# Binder edits against a bacterial Ig domain-containing protein

The target is a bacterial Ig domain-containing protein from the Terrabacteria group.

Target sequence: MLVPLWLRLRGNRASRLVLLWAWLLAACASLQLTPTITFPSPDATFPVGVIPVQGTGAAGTAVEVLVDGSVAGAATVNDQGTWLVNLSFDTPAVRQISARIRDADGQTGIETEPIQVTITAPAVPAVQPPTLELPADPVAGEIVLRGTSETMSMVVVIINESPMGAYTLSGTEREWSIPVTLAAGEYRVRVLAMEPNTLSVFAESPPVTLRVRE

Starting binder: SDLSDEELRRRIRELDRELEELKRRYAELLKEKGYEVDDLKGMGGVPDENGNARGAFYFVDDDSEELRRIRREFMRKAPEFFRLLAELLRRRR

Predicted starting complex, target first:
């Protein structure tokens, strides 16, 4: 019904005013279409990365998605009345996400109420700390220390605060064993797990006391 | 006068790779010569008389020139590896 009163004017002021009113109403109705955002939820939290922004709208219409008031992406509403825009967030921050219709002439509709999302530092999977299995009653000489760690990590054995052994787990390995030579005495032993490329420590075992006898 | 953090990490990774290759070659030669080879997969340090870490690996007492050559190279590189690793961990604190 957007063009039902597209008529040549017949010279009547009342008819012209009615036709102008109809045109104004049709234009306003077009600009009053407001999409919805159905994902993410308000106040949601995500790590940095790609976040799908989803919503509804009138099929065949263009939707712009804004982040902090600036256009960040666009999509066309499908024949099911839904749309999706993937947005990339590289930096931790609190962001405001909103959406609006954009017509073929470049005019935009009313912006949705912004939703707030929090972008956090990259997700790091929960990792199991390395384990250390001490021999019972070790005797001075060559002593084998054993344990586990996440595969693809570098294990470093620390004895009295000095690195004294290392092994990089590969493939599906989760077990390590490292020979050390120790005189009789008392030692503090702990194990670090390190990422082998960056050499960053991401986990540690609790320290234990190892007593080595003659 | 010390290495930058990037150069330190690069050197540690290079030594780690080189030492693992020496261990792999040593274990292969032991198997070829009929030794039973334990599932030992790591390197250990051996403190010297000054308490400095030295590389350790499960070495046999064998007169083979091939085994002795690998042992010498390992014993040359491993102390540097542990020294650099200790320095890296010191900077982390």
């Amino acid at each position: 019904m957007l063009v039902p009163l597209w008529l040549r004017l017949r010279g009547n002021r009342a008819s012209r005013l009615v036709l102008l009113w109809a045109w104004l109403l049709a234009a306003c109705a077009s600009l009053q279409l407001t999409p919805t955002i159905t994902f993410p939820s308000p106040d949601a939290t995500f790590p940095v990365g790609v976040i799908p922004v989803q919503g509804t709208g009138a099929a065949g219409t263009a939707v712009e998605v804004l982040v902090d008031g600036s256009v960040a992406g666009a999509a066309t509403v499908n024949d099911q009345g839904t749309w999706l825009v993937n947005l990339s967030f590289d930096t931790p921050a609190v962001r405001q996400i909103s959406a609006r219709i954009r017509d073929a002439d470049g005019q935009t509709g009313i912006e949705t109420e912004p939703i707030q999302v929090t972008i956090t530092a990259p997700a790091v999977p929960a990792v199991q700390p390395p384990t250390l299995e001490l021999p019972a009653d070790p005797v001075a000489g060559e002593i084998v220390l054993r344990g586990t760690s996440e595969t693809m990590s570098m294990v470093v054995v620390i004895i009295n605060e000095s690195p004294m052994g290392a092994y990089t787990l590969s493939g599906t390995e989760r077990e390590w064993s490292i020979p050390v030579t120790l005189a009789a005495g008392e030692y503090r032993v702990r194990v670090l797990a390190m990422e082998p490329n960056t050499l960053s420590v991401f986990a540690e075992s609790p320290p234990v006391t190892l007593r080595v006898r003659e | 006068s010390d290495l930058s953090d990037e150069e330190l990490r690069r050197r540690i990774r290079e030594l780690d790779r080189e030492l693992e290759e020496l261990k792999r070659r040593y274990a292969e030669l032991l198997k070829e010569k009929g030794y039973e080879v334990d599932d030992l997969k790591g390197m250990g340090g051996v403190p010297d008389e000054n308490g400095n870490a030295r590389g350790a690996f499960y070495f046999v007492d064998d007169d083979s020139e091939e085994l002795r050559r690998i042992r010498r190279e390992f014993m040359r590189k491993a102390p540097e590896f542990f020294r650099l690793l200790a320095e890296l961990l010191r900077r982390r604190r």

All structures and binding effects described here, however reasonable, are computed rather than measured.

## The first strand and its neighboring loops

The first variant makes the binder edits G44E, Y58F and L88N, and is far less likely to bind, by the model. In the starting design, G44 on the first strand lies near target M164, G165 and P179, loop residue Y58 rests on target E142, and L88 on the second helix meets target L199. The variant cannot be placed reliably, so its contacts are unknown. Glutamate may crowd the strand, and asparagine is a poor partner for leucine. The starting design remains the parent, the best design so far and the base for further edits.

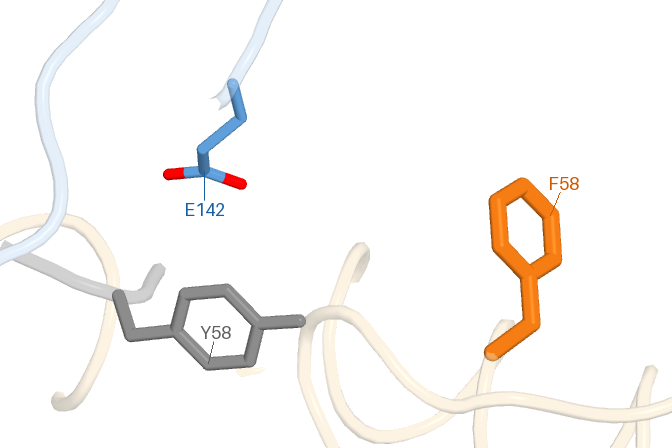
Y58F near target E142, with the variant overlaid on the parent's pose, the old side chain in gray, the new one in orange and the target in blue. Each close-up shows one of several predicted models, with close polar atoms joined by dashes; only those that persist from model to model count as bonds in the text.

D16N, V46S and F57I together are predicted to strengthen binding. On the first helix, D16 only grazes the target, whereas N16 forms a hydrogen bond to target T168, perhaps because an amide can donate as well as accept. On the first strand, S46 settles against target T181, where valine had no lasting contact. Loop residue I57 just reaches target P179. The gain cannot be assigned to one edit, and all three enter the new parent.

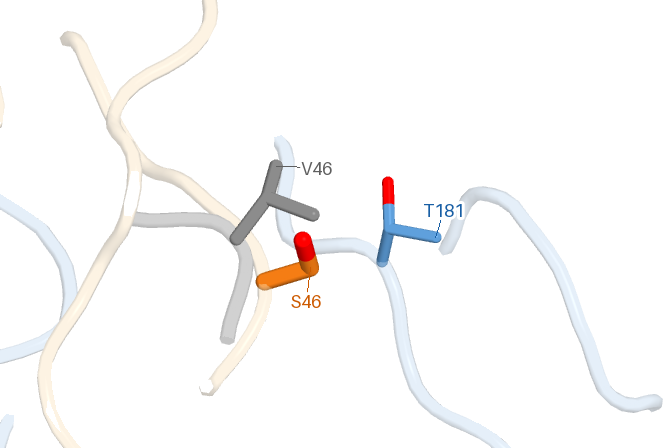
V46S beside target T181.

The calculation disfavors K41P, G42I and S46V. In the loop before the first strand, K41 lies against target Y167 and forms a salt bridge with target E173, while G42 bonds backbone to backbone with target S177. The replacements lose these interactions, as might be expected when proline removes a charge and isoleucine restricts a flexible backbone. Restoring V46 also gives up the contact with target T181. The parent is retained.

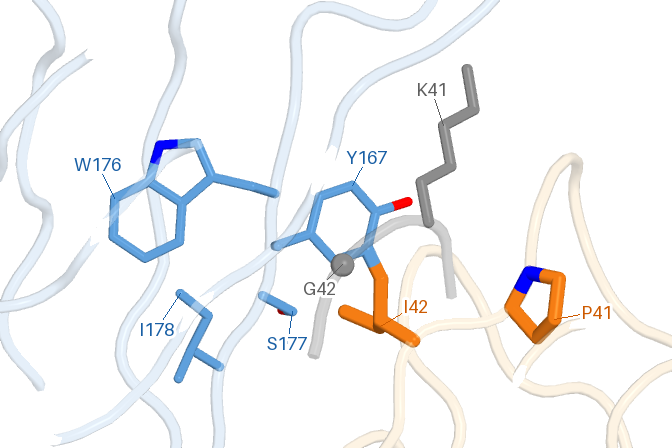
K41P and G42I with target Y167, W176, S177 and I178.

L40A, K41A and F82S are predicted to weaken binding greatly. A40 makes only glancing contacts, and A41 cannot keep the salt bridge to target E173. On the second helix, the F82 ring covers target P163, M164 and G165, a surface that small, polar serine hardly reaches. The binder shifts, and its M43 loses a backbone bond to target A166. Trimming the loop and helix together probably removes support for the strand, and none of the edits is kept.

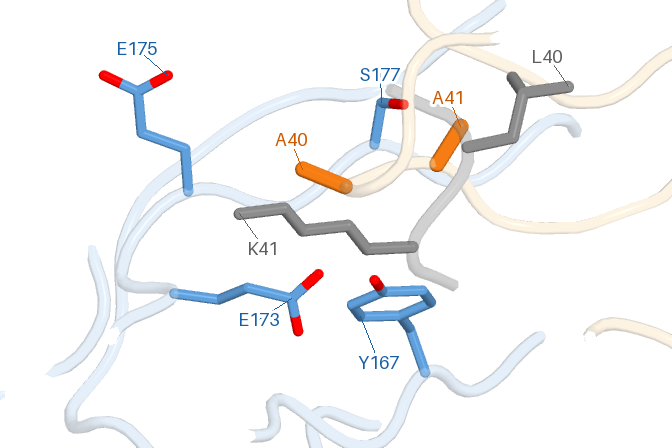
K41A and L40A with target Y167, E173, E175 and S177.

With M43F, Y58F and R72E, the design is more likely to bind, by the model. F43 keeps methionine's backbone bond to target A166 and also packs against that residue. Y58 only skims the target in this parent, but F58 sits against target E142, V144 and P179, a largely nonpolar patch that may suit a ring without a hydroxyl. Binder G44 gains a backbone bond to target P179, while position 72 on the second helix has no stable contact before or after. All three edits are carried forward.

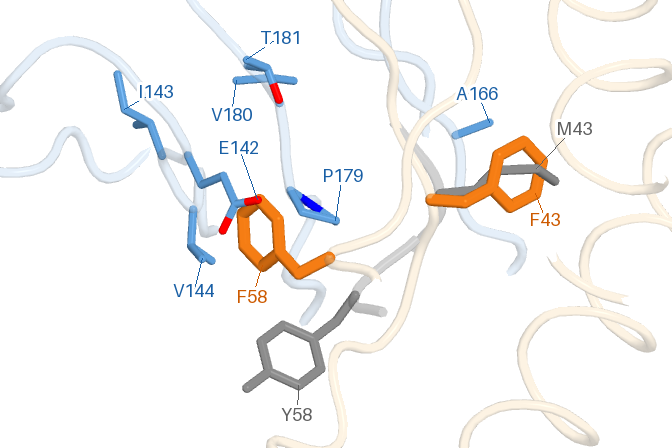
M43F and Y58F among target residues including E142, V144, A166 and P179.

K41V, G42A and G44V are strongly disfavored by the calculation. Valine at 41 loses the salt bridge to target E173, and the backbone bonds from G42 and G44 to target S177 and P179 disappear. The binder moves, also breaking the bond from its G45 to target T181. The glycines may allow a close backbone approach that side chains obstruct, although the loss of lysine confounds that reading. The parent stands.

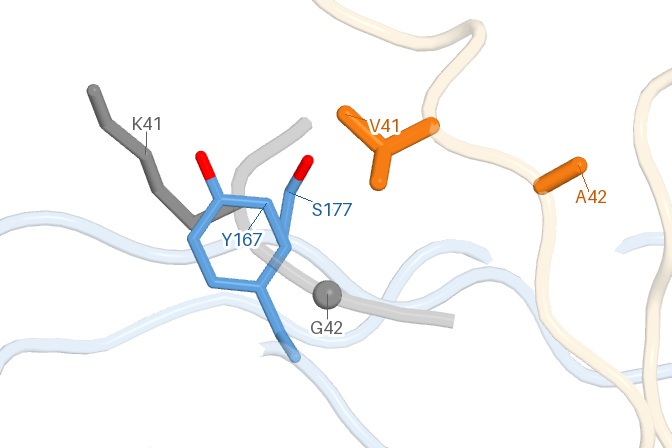
K41V and G42A with target Y167 and S177.

## The helices and the surrounding contacts

The variant carrying L40I, F81Y and F82L is much less likely to bind, by the model. Loop residue L40 rests on target V144 and P179, but its isomer isoleucine holds neither. On the second helix, Y81 keeps target A166 and loses target M154, while L82 touches the same residues as F82. The bond from binder N16 to target T168 is also lost. Side-chain shape, beyond hydrophobicity alone, seems to matter, and the edits are discarded.

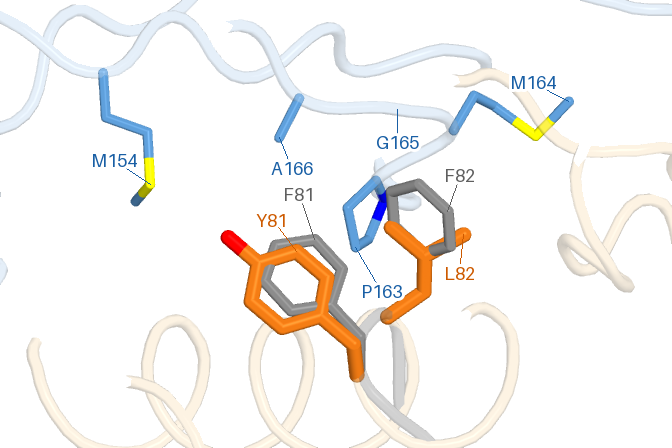
F82L and F81Y with target M154 and P163 through A166.

R9H, E20A and P47I are predicted to weaken binding sharply. On the first helix, H9 preserves arginine's contact with target L199, but A20 no longer reaches target Y167. On the first strand, P47 fits against target M164 and L182, whereas isoleucine only brushes the surface. Proline's rigid ring may help set the strand's shape. The binder repositions and loses the K41 salt bridge as well, and the parent is unchanged.

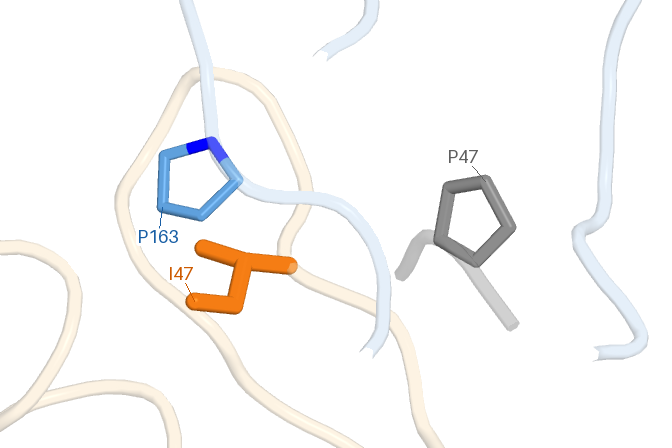
P47I near target P163.

L40Y, F82M and L89Y are disfavored by the calculation. On the second helix, L89 touches target L192; tyrosine keeps that contact, adds target I158 and P163, and hydrogen bonds to target E161 and R190. M82 retains phenylalanine's partners. However, Y40 leaves target V144 and P179, and binder F43 and L85 lose packing against target A166 and M194, respectively. These losses may outweigh the richer contacts at 89, and the variant is dropped.

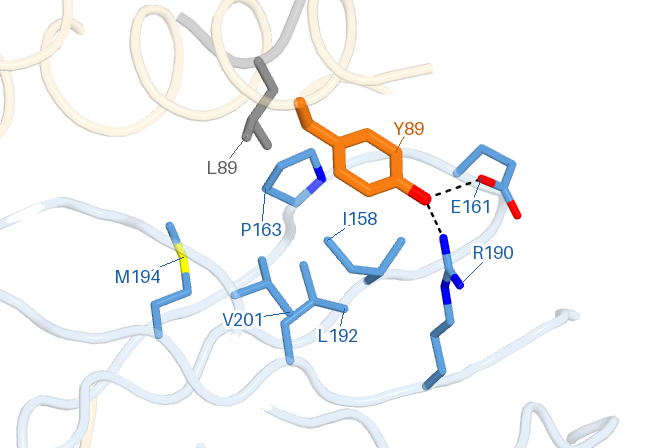
L89Y among target residues including I158, E161, P163, R190 and L192.

By the model, R9Y, L88K and L89F make binding far less likely. In the parent, R9 and L88 approach target L199 from different helices, and L89 meets target L192. None of the replacements holds a contact, and the binder shifts, separating its L85 from target M194. A lysine charge beside this nonpolar surface is one plausible cause, and the bulk of the new rings is another. The parent stays.

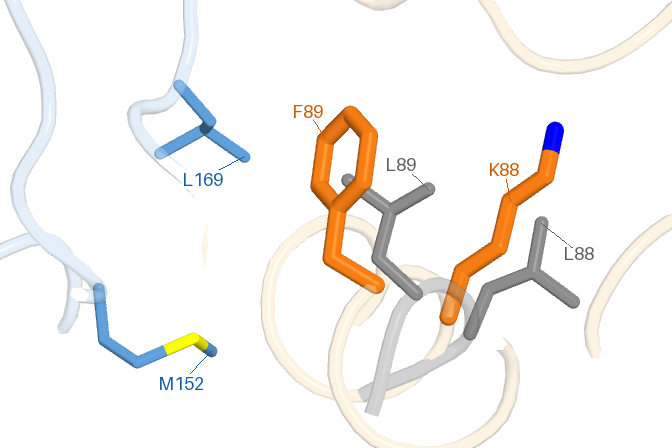
L89F and L88K with target M152 and L169.

The calculation strongly disfavors E20K, L85D and R92E. Before the edits, E20 touches target Y167, L85 nestles among target V156, P163 and M194, and R92 forms a salt bridge with target E204. No dependable arrangement emerges for the variant, so any explanation rests on the parent. Aspartate would put a charge into a hydrophobic patch, and glutamate at 92 would turn attraction into repulsion. These edits are set aside.

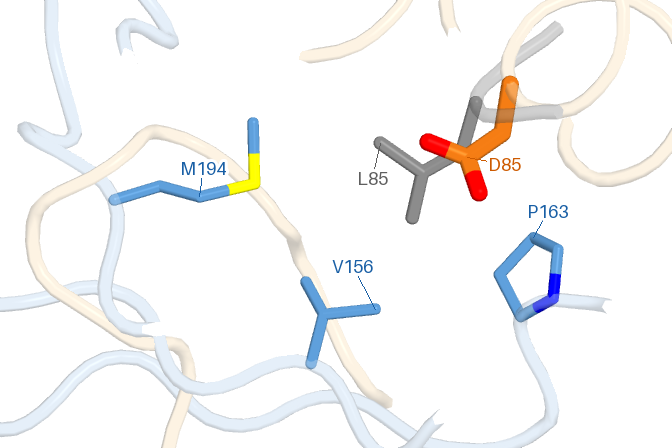
L85D overlaid on the parent's pose, with target V156, P163 and M194.

## The junction of loop and strand

L40V, F58E and S64A are favored by the calculation. The shorter V40 keeps leucine's contacts with target V144 and P179 and adds target S177 and I178, suggesting a closer fit of the loop. E58 gives up phenylalanine's contacts, so an aromatic ring there appears dispensable, and loop position 64 has no lasting contact in either form. Binder E20 and S46 gain hydrogen bonds to the backbone of target T168 and T181, respectively, although G44 loses its bond to target P179. This variant becomes the parent.

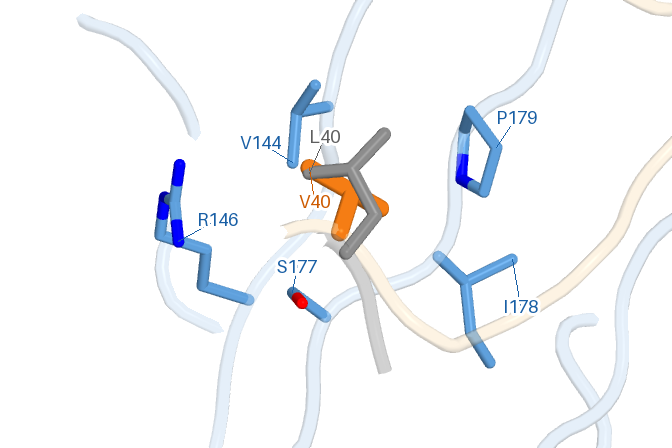
L40V with target V144, R146, S177, I178 and P179.

A large weakening of binding is predicted for D38G, G44I and G45F. G38 removes a negative charge near target E142, and I44 packs into a site lined by target M164, G165 and I178 through V180. Yet G45 bonds to the backbones of both target M164 and T181, and F45 keeps only the former. Binder N16 and E20 also lose their bonds to target T168. The larger side chains may wedge the strand out of position even as they add contacts. The parent is kept.

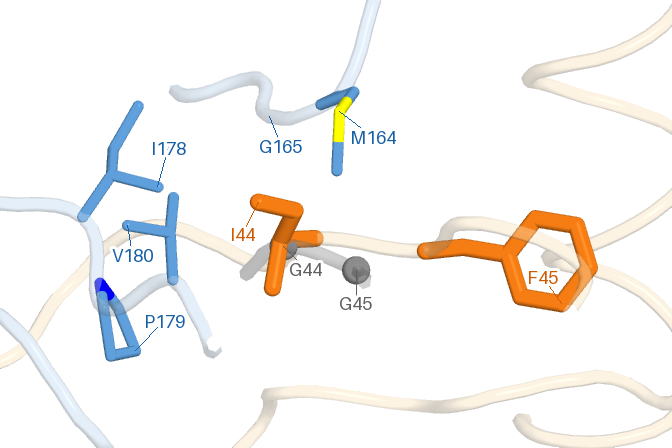
G44I and G45F with target M164, G165, I178, P179 and V180.

With E18S, G42I and F82L, the design is far less likely to bind, by the model. Position 18 on the first helix has no stable contact either way. I42 trades glycine's backbone bond to target S177 for packing against target P179, and neighboring F43 loses its backbone bond to target A166. L82 lets go of target P163. Disturbed backbone pairing and reduced coverage by the helix could both contribute, and the edits are not retained.

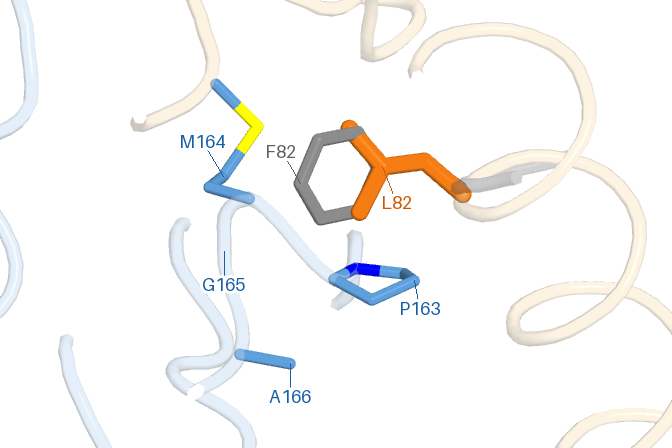
F82L with target P163, M164, G165 and A166.

V40A, F43N and F82L are heavily disfavored by the calculation. Each reduces nonpolar contact: A40 loses target S177 and I178, N43 keeps its backbone bond to target A166 but no longer packs there, and L82 again loses target P163. The binder shifts, and its S46 stops hydrogen bonding to target T181. Backbone pairing probably needs support from the surrounding side chains. The parent remains in place.

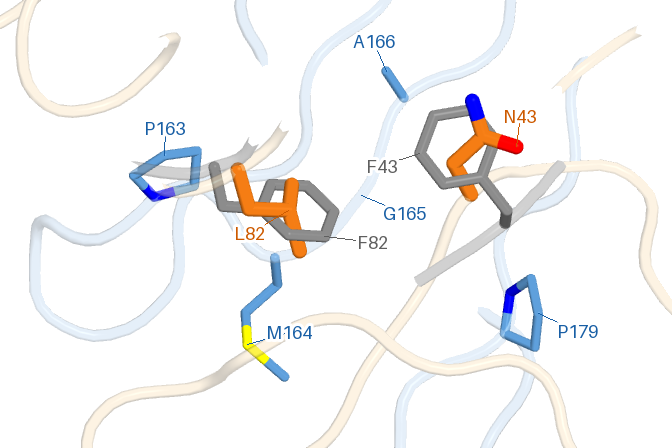
F82L and F43N with target P163 through A166 and P179.

E20W, D39E and A53L are predicted to weaken binding substantially. W20 lies against target Y167 and T168 but forfeits glutamate's hydrogen bond to the T168 backbone. E39 loses a faint loop contact with target S177. On the second strand, A53 touches target M164 and leucine does not, perhaps because it cannot fit the same space. Binder V40 also loses most of its packing, which the local changes do not readily explain. Nothing is carried forward.

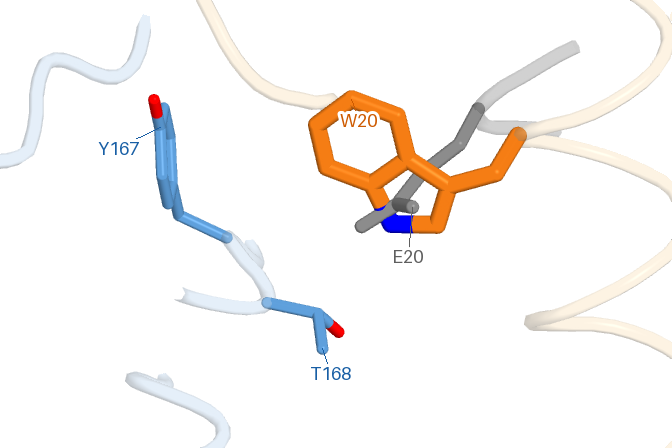
E20W with target Y167 and T168.

The variant with V40N, F43W and P47I is less likely to bind, by the model. Polar N40 leaves valine's site and forms a backbone hydrogen bond with target S170. The backbone partner of position 43 changes from target A166 to T168, and I47, which has the amide hydrogen that proline lacks, bonds to target M164. The strand appears to slide into another register, while binder R13, N16 and E20 lose their hydrogen bonds to the target. The parent is retained.

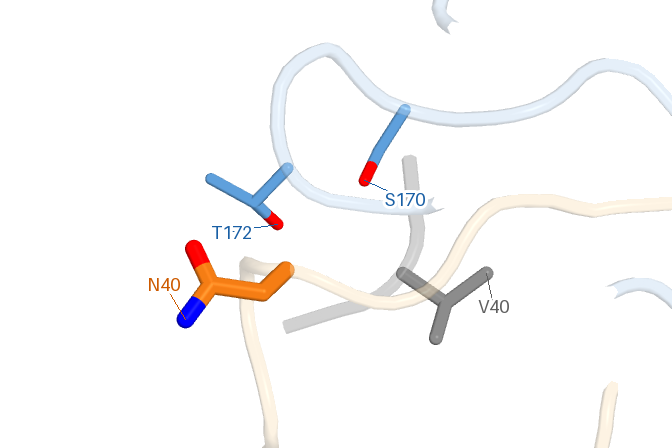
V40N with target S170 and T172.

## The whole interface

The best design overall is the parent produced by L40V, F58E and S64A. Relative to the start, it carries D16N, L40V, M43F, V46S, F57I, Y58E, S64A and R72E. By the model, it is far more likely to bind than the starting design, and its interface is predicted with confidence.

Final binder: SDLSDEELRRRIRELNRELEELKRRYAELLKEKGYEVDDVKGFGGSPDENGNARGAIEFVDDDAEELRRIREEFMRKAPEFFRLLAELLRRRR

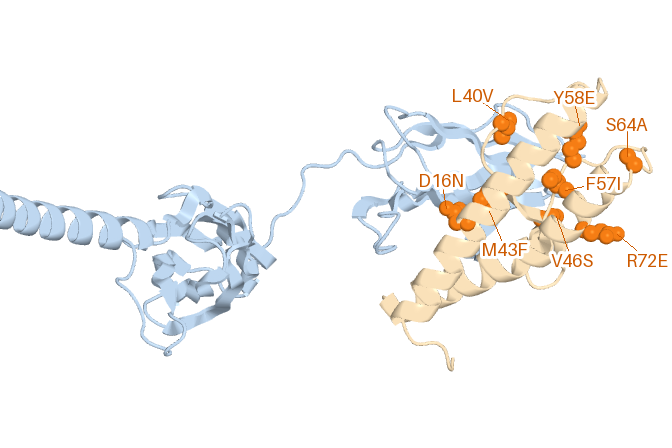
The final complex, with the target in pale blue, the binder in pale orange and side chains that differ from the start as orange spheres.

Because the edits come in groups, preferences at single positions are inferences. The predictions favor a binder loop and strand that hydrogen bond to the target backbone at M164, A166, S177 and T181, with glycine at binder positions 42, 44 and 45. Around this segment, they favor compact V40 against target V144 and P179, positive K41 near target E173, aromatic F43 on target A166, small polar S46 at target T181, and P47 and A53 against target M164.

On the helices, the predictions favor hydrogen bonding side chains at 16 and 20 for target T168, with R9, I12, R13 and L88 gathered around target L199 and R92 bonding to the backbone there. Phenylalanines at 81 and 82 and leucines at 85 and 89 cover the nonpolar target face that includes M154, P163, L192 and M194. The calculation disfavors variants that enlarge the three glycines, remove the K41 charge, replace F82 or P47, or put charges on the hydrophobic face of the second helix, even when they gain new contacts along the way.